# Mutating a minibinder against a bacterial archease domain-containing protein

The target was an archease domain-containing protein from bacteria.

Target sequence: MNEKSLSGFEEIRHTADWALRVWAPDLSTLFTQAAQGMYRLEGVEIAPTPRVERQISVNGEDAESLLVAFLNELLYLQETERLAFDTFQCVIKDHSLDVKAQGGPINHLNKAIKAVTFHNLSIRTTSQGLETTLTFDV

Starting binder sequence: MEERELRDRIYEMAREIFANGGIMTRENIELQIELKDLLEDDLGFTREEANQFIKEVREEAAQ

Predicted starting complex, target first:
Amino acid sequence: MNEKSLSGFEEIRHTADWALRVWAPDLSTLFTQAAQGMYRLEGVEIAPTPRVERQISVNGEDAESLLVAFLNELLYLQETERLAFDTFQCVIKDHSLDVKAQGGPINHLNKAIKAVTFHNLSIRTTSQGLETTLTFDV
Amino acid sequence: MEERELRDRIYEMAREIFANGGIMTRENIELQIELKDLLEDDLGFTREEANQFIKEVREEAAQ
């Protein structure tokens, strides 16, 4: 492969755990790719209407903590409101993350993720930006 | 352990998780995940009930 998208995600296969590799040029885009990848693993289908917006605020001691808290908050909204999101505006400060998320009601999902964990999670700087692995409890 | 005693201990664990002044450490987040598992597996909570329990403890700790 001679060129890789500046941001994206891919499922890590050949493991017993559900896992993703996620990459992006900056932290805000990394968080968006992580959320979209998580929903892809679950097989989420968002209804085209109505469009719904939610404000998500989380805190954490580091970027990995903010990511885990953010993704687990998305799972909470999925479970309690039956909502999922496809568009995100992330504002990240030292210990806080504020996200405006747009999406809608879930038409279908194949299998729900129970939680996002810290297992093998380390956001690393690469020559092309940021990269991490995510592992999911199902 | 009696279910009431287990419930009281889990509630105290939850209160301690959220007592750090609002900044979540990795350990606190991991304990929240474990707490949800305990509520569901050991006390028979539905996911909705477990989420409501956590919400209530979060709100109490913020006072």
């Amino acid at each position: 492969m001679n060129e890789k998208s500046l941001s994206g995600f891919e499922e890590i296969r050949h493991t017993a755990d559900w896992a993703l590799r996620v990459w992006a040029p900056d932290l805000s885009t990394l968080f968006t790719q992580a959320a979209q990848g998580m929903y892809r693993l679950e097989g989420v289908e968002i209804a085209p209407t109505p469009r719904v917006e939610r404000q998500i605020s989380v805190n954490g001691e580091d970027a990995e903590s903010l990511l885990v808290a953010f993704l687990n908050e998305l799972l909470y909204l999925q479970e309690t409101e039956r909502l999922a999101f496809d568009t995100f505006q992330c504002v990240i400060k030292d210990h806080s993350l504020d996200v405006k998320a747009q999406g809608g009601p879930i038409n279908h999902l194949n299998k729900a993720i129970k939680a996002v964990t810290f297992h093998n999670l380390s956001i690393r700087t690469t020559s092309q930006g940021l990269e991490t692995t995510l592992t999911f409890d199902v | 352990m009696e279910e009431r005693e287990l419930r009281d201990r889990i509630y105290e664990m939850a209160r301690e998780i959220f007592a750090n002044g609002g900044i979540m450490t990795r350990e606190n987040i991991e304990l929240q995940i474990e707490l949800k598992d305990l509520l569901e597996d050991d006390l028979g909570f539905t996911r909705e009930e477990a989420n409501q329990f956590i919400k209530e403890v979060r709100e109490e700790a913020a006072q």

Every structure and outcome here came from a computational prediction, and none was measured in a lab.

## The binder's helix 2 and the preceding loop

The first trial, D37L, replaced the binder's Asp37, which formed a salt bridge from helix 2 to target Lys114 but also sat near the like-charged target Asp137. The variant scored level with the starting design, which remained the parent. Leu37 made no lasting target contact, so losing an attraction and a repulsion together may have evened out.

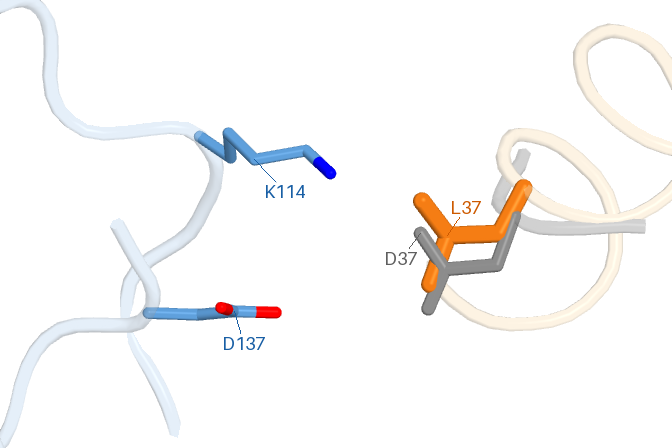
D37L, with the old side chain in gray, the new one in orange, and target Lys114 and Asp137 in blue. These views use one predicted model apiece and draw its polar contacts as dashes; the text follows the consensus of the predictions, so the two can differ.

M24N changed the binder's loop residue Met24, which rested against target Asn59 and shared a backbone hydrogen bond with target Glu61. Predicted binding was essentially unchanged, and the mutation was not kept. Asn24 still touched Asn59 but lost the hydrogen bond, suggesting that neither methionine nor that bond was essential in this parent.

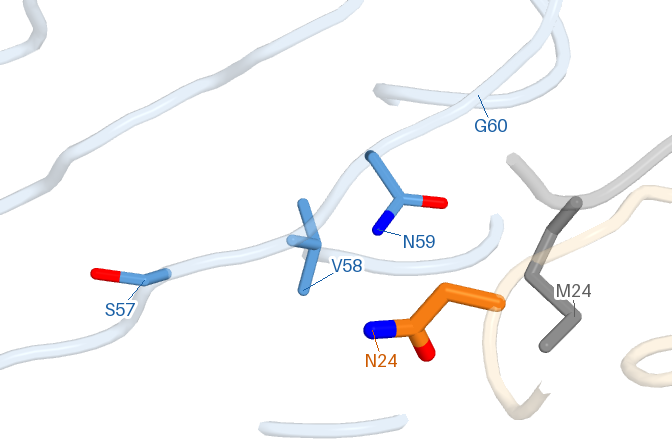
M24N beside target Ser57, Val58, Asn59 and Gly60.

## Helix 3 opposite target Glu79

In the binder's helix 3, N51F replaced an asparagine that hydrogen-bonded to target Glu79 and touched target Thr80. The modelled interaction got much stronger, and this variant became the parent. Phe51 lay against target Leu75, Tyr76 and Glu79, while binder Ile23, Met24 and Ile29 gained contacts elsewhere. The ring probably covered a nonpolar patch on the target helix that a small amide could not.

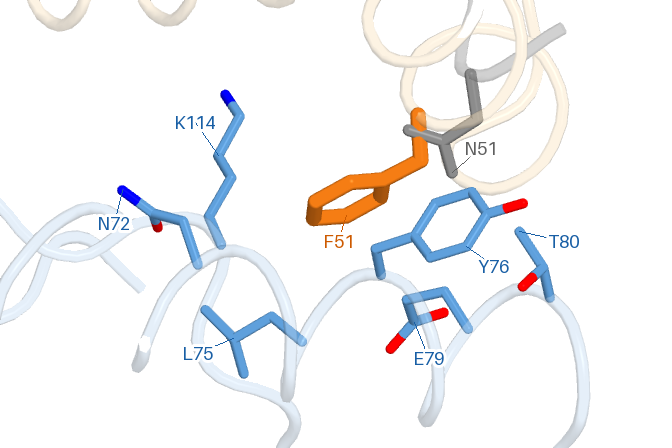
N51F among target Asn72, Leu75, Tyr76, Glu79 and Thr80.

R47E reversed the charge of binder Arg47, which leaned on target Glu79 and Lys114 one turn from Phe51. The mutation was predicted to impair binding and was dropped. Glu47 kept only the Glu79 contact, and binder Asp37 lost its salt bridge to Lys114. Placing one carboxylate beside another was a likely cost.

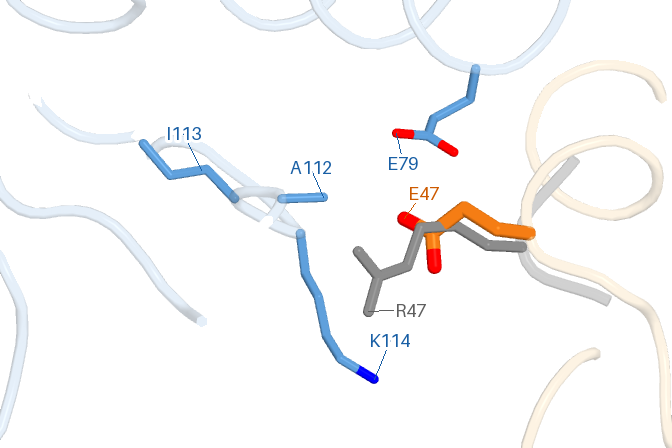
R47E near target Glu79, Ala112, Ile113 and Lys114.

## The loop and its flanking helices

The next trial combined E16K, M24Q and Q52R. Binder Glu16, in helix 1, had no persistent target contact. Binder Met24 touched target Val58 and Ala69 and paired its backbone with target Asn59 and Glu61, while binder Gln52 hydrogen-bonded from helix 3 to target Tyr76.

The combination scored about the same as the parent and was not carried forward. Lys16 stayed out of the interface, Gln24 reproduced methionine's contacts, and Arg52 switched to target Thr80, touching it and hydrogen-bonding to its backbone. The mutations could each have been neutral or could have offset one another.

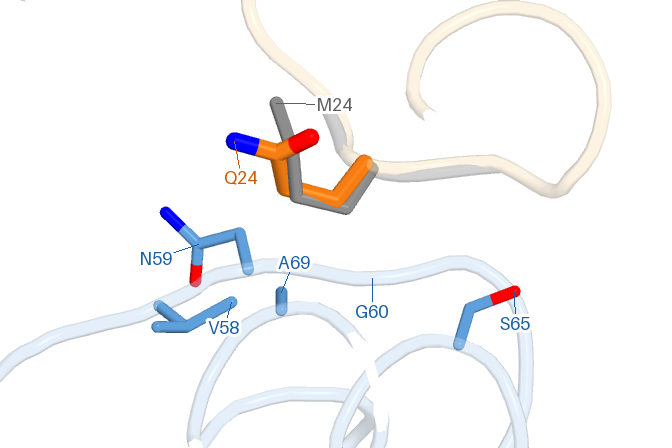
M24Q with target Val58, Asn59, Gly60, Ser65 and Ala69.

T25R, R26L and E40Y were also tried together. Binder Thr25 sat in the loop against target Glu61. In helix 2, binder Arg26 touched target Phe118 and hydrogen-bonded through its backbone to target Glu61 and Ser65, while binder Glu40 grazed target Lys114.

This variant scored far below the parent and was discarded. It could not be placed reliably on the target, so there were no new contacts to interpret, and no single mutation could be blamed.

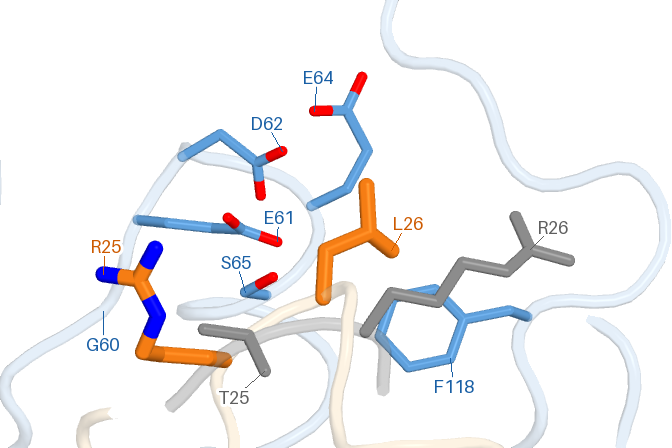
R26L and T25R laid onto the parent's pose, near target Glu61, Asp62, Glu64, Ser65 and Phe118.

I29V shortened binder Ile29, which nestled among target Ser65, Val68 and Phe118. The variant was expected to be a weaker binder, so isoleucine stayed. Val29 reached only Phe118. Valine is just one carbon smaller, but that carbon apparently helped span the gap to the target helix.

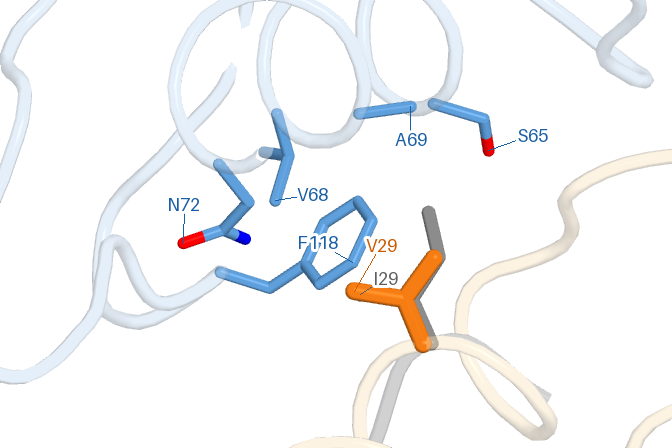
I29V facing target Ser65, Val68, Ala69 and Phe118.

Farther along helix 2, D41L replaced a binder aspartate that only brushed target Lys114. Expected affinity hardly moved, and the parent was retained. Leu41 found no regular partner, so its nonpolar surface probably had nothing to cover. The salt bridge from binder Asp37 to Lys114 also disappeared, without an evident penalty.

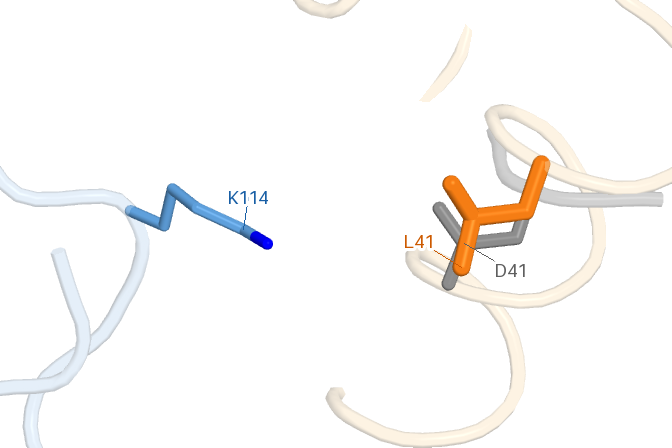
D41L near target Lys114.

Back in the loop, T25Y put a large ring in place of binder Thr25, which contacted target Glu61. The modelled interaction got weaker, and the mutation was left behind. Tyr25 still touched Glu61, but binder Met24 lost its backbone hydrogen bonds to target Asn59 and Glu61, and binder Ile23 left target Gly60. The ring may have pushed the loop out of register, which new contacts from the binder's helices did not make up for.

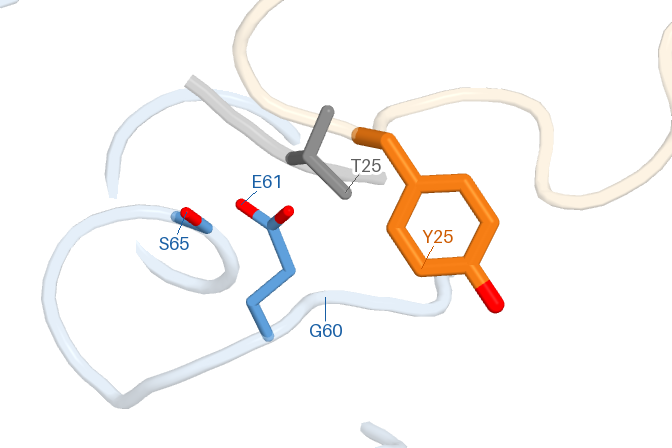
T25Y beside target Gly60, Glu61 and Ser65.

## Around target Tyr76 and Thr80

E48Q removed the charge from binder Glu48, a helix 3 residue touching target Thr80. The variant scored on a par with the parent and was not adopted. Gln48 contacted target Glu79 as well as Thr80, and the charge at this position seemed to matter little.

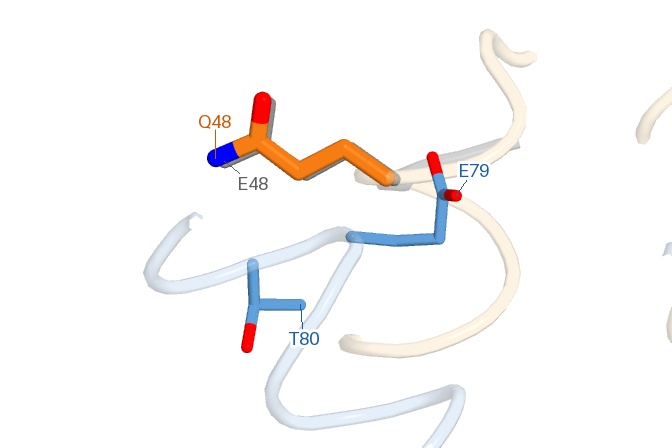
E48Q next to target Glu79 and Thr80.

R47F exchanged binder Arg47, which lay against target Glu79 and Lys114, for an aromatic residue. It was expected to reduce affinity sharply, and arginine was kept. Phe47 touched the same residues, although binder Asp37 lost its bridge to Lys114. That loss had been tolerated with D41L, so a likelier cause was a rigid, nonpolar ring sitting between charged side chains.

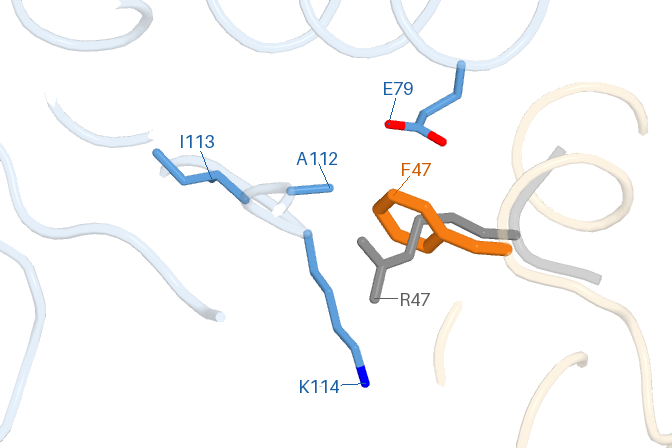
R47F with target Glu79, Ala112, Ile113 and Lys114.

Another trial combined I33Q, Q52R and K55R. Binder Ile33 touched target Ala115 from helix 2, and binder Gln52 hydrogen-bonded to target Tyr76. Binder Lys55 lay along Tyr76 and formed a salt bridge with target Glu73.

Together the mutations were predicted to improve binding, and all three entered the parent. Gln33 and Arg55 preserved their predecessors' contacts, while Arg52 again touched target Thr80 and bonded to its backbone. Binder Glu48 also reached target Glu79, and binder Asp37 was no longer close to target Asp137. Any of these changes might have helped, but the trial isolated none of them.

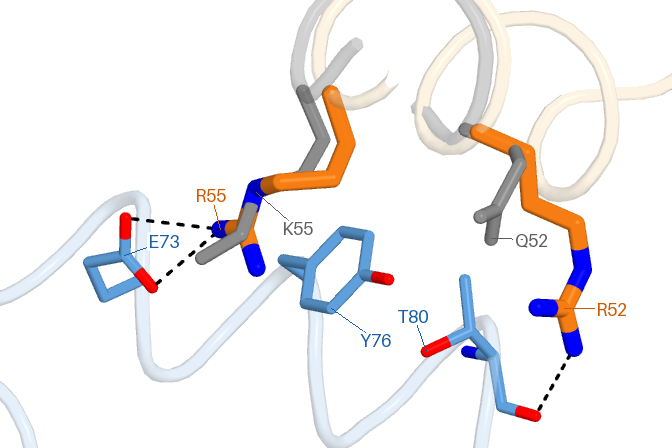
K55R and Q52R opposite target Glu73, Tyr76 and Thr80.

## The loop beside target Asn59

M24L replaced binder Met24, which in this parent touched target Ala69 and paired its backbone with target Asn59 and Glu61. The variant was expected to be a stronger binder and became the parent.

Leu24 kept the backbone bonds but not the Ala69 contact. Binder Ile23 gained a contact with Glu61, and binder Arg47 a hydrogen bond to the backbone of target Ala112. Meanwhile, binder Arg26, Ile29 and Arg58 lost their respective links to target Ser65, Val68 and Glu73. These mixed changes did not clearly explain the result, though the binder may have settled a little differently.

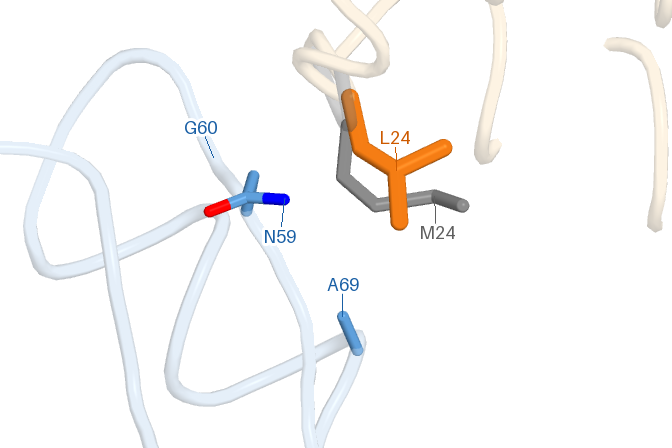
M24L near target Asn59, Gly60 and Ala69.

## The target helix and neighboring Lys114

F51Q put a polar side chain in place of binder Phe51, which covered target Leu75, Tyr76 and Glu79. It scored below the parent and was rejected. Gln51 touched only Tyr76, and binder Arg47 and Glu48 lost their respective contacts with target Ala112 and Glu79. With both asparagine and glutamine trailing phenylalanine, this patch appeared to favor a broad nonpolar surface.

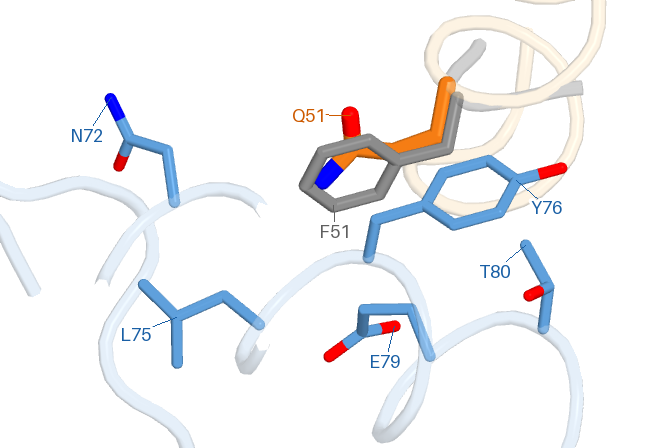
F51Q among target Asn72, Leu75, Tyr76, Glu79 and Thr80.

D37Q neutralized binder Asp37, the salt-bridge partner of target Lys114. The mutation was predicted to impair binding, so aspartate stayed. Gln37 only skimmed Lys114, while binder Arg47 lost its bond to target Ala112 and sat close to the lysine's positive charge. The contrast with D37L may have reflected the parent: Asp37 was no longer near target Asp137, so removing its charge relieved no repulsion.

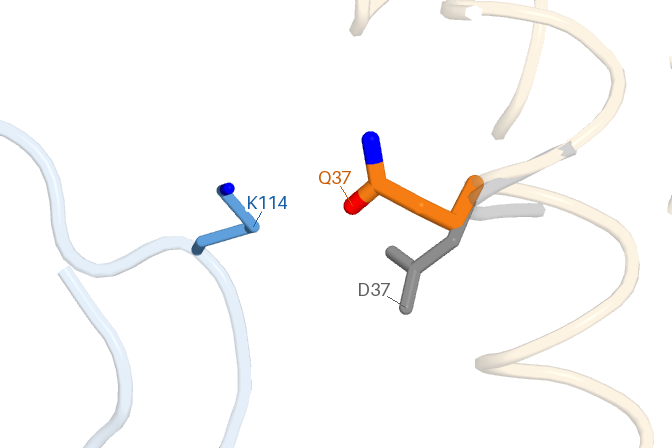
D37Q beside target Lys114.

R47W replaced binder Arg47, which now bonded to the backbone of target Ala112 besides touching target Glu79 and Lys114. The modelled interaction became far weaker, and the parent stood. Trp47 touched Glu79 and Lys114 and bonded to the Lys114 backbone instead, but binder Gln33 left target Ala115 and binder Asp37 lost its salt bridge. As with phenylalanine, a bulky ring seemed a poor substitute for a flexible, charged chain.

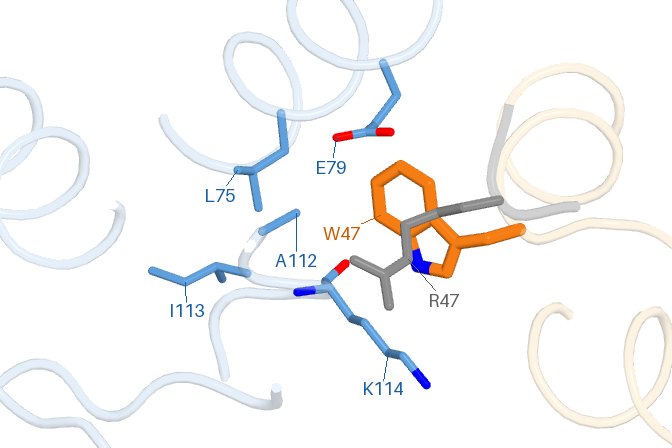
R47W amid target Leu75, Glu79, Ala112, Ile113 and Lys114.

R52N shortened binder Arg52, which rested on target Thr80 and hydrogen-bonded to its backbone. This was expected to reduce affinity and was not kept. Asn52 made only glancing contact with target Tyr76 and Thr80, probably because it was too short to form the bonds that glutamine or arginine had made.

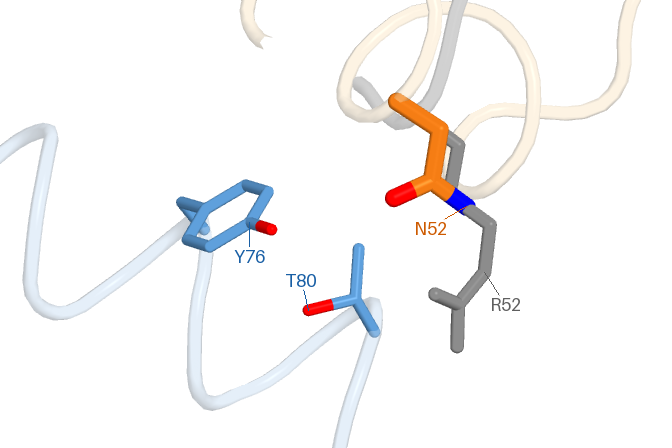
R52N near target Tyr76 and Thr80.

## Helix 2 opposite target Glu61 and Phe118

R26K, Q33E and R55M came in one trial. Binder Arg26 touched target Phe118 and bonded through its backbone to target Glu61, and binder Gln33 contacted target Ala115. Binder Arg55 lay on target Tyr76 while pairing with target Glu73.

The variant was expected to be a much weaker binder and was set aside. Lys26 and Glu33 kept the earlier contacts, whereas Met55 held Tyr76 but lost the salt bridge, and binder Arg58 paired with Glu73 instead. The lost bridge or the more negative charge facing an acidic surface could have contributed, but the mutations' effects could not be separated.

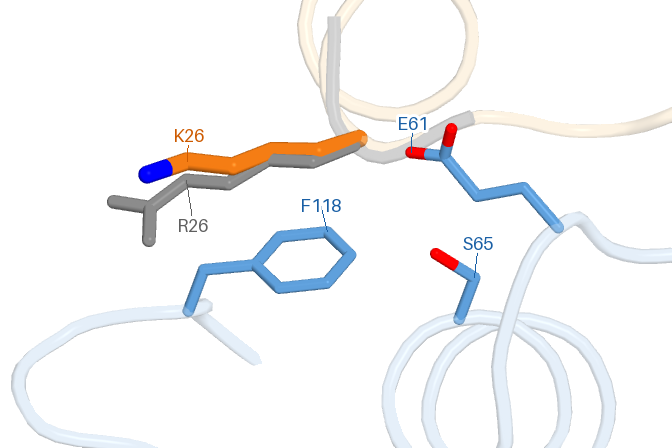
R26K with target Glu61, Ser65 and Phe118.

R26Q changed only binder Arg26, with its contact to target Phe118 and its backbone bond to target Glu61. It scored far below the parent and was dropped. The prediction gave no dependable bound arrangement, leaving the cause uncertain. A long, positive side chain may have helped seat the binder between Phe118 and the target's acidic Glu61, Asp62 and Glu64.

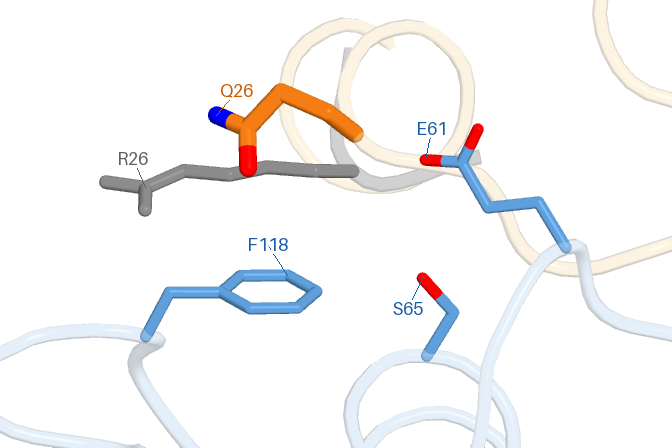
R26Q laid onto the parent's pose, near target Glu61, Ser65 and Phe118.

## The whole interface

The best design carried M24L, I33Q, N51F, Q52R and K55R. It scored far above the starting design, and its interface was predicted with confidence.

Final binder sequence: MEERELRDRIYEMAREIFANGGILTRENIELQQELKDLLEDDLGFTREEAFRFIREVREEAAQ

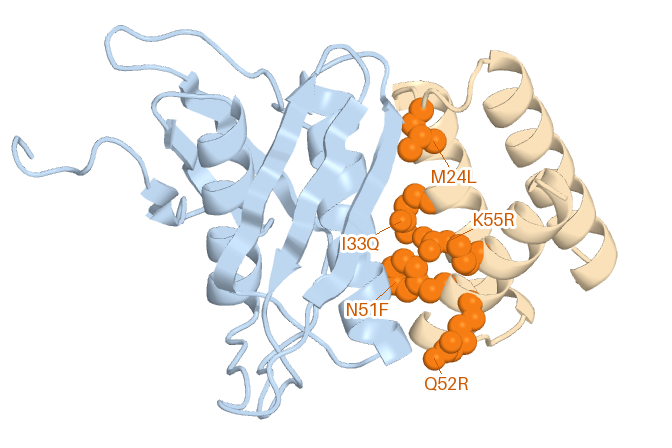
The final complex, with the target in pale blue, the binder in pale orange and the side chains that differ from the start as orange spheres.

The predictions favored a large nonpolar side chain at binder position 51, where phenylalanine against target Leu75, Tyr76 and Glu79 gave the largest gain. Around it they favored long, positive side chains: Arg47 by target Glu79, Ala112 and Lys114, and Arg52 reaching target Thr80. Binder Arg55 paired with target Glu73, though that position was never changed alone.

On binder helix 2, the preferred residues were Arg26 against target Phe118, isoleucine over the smaller valine at 29 and, in the later parent, Asp37 opposite target Lys114. The binder's loop did best with Leu24 and the compact Thr25, its backbone paired with target Asn59 and Glu61. Binder positions 41 and 48 tolerated the substitutions tried.

The predictions argued against aromatic or acidic residues at binder position 47, amides at 51, a short side chain at 52, a bulky ring at 25 and giving up arginine at 26.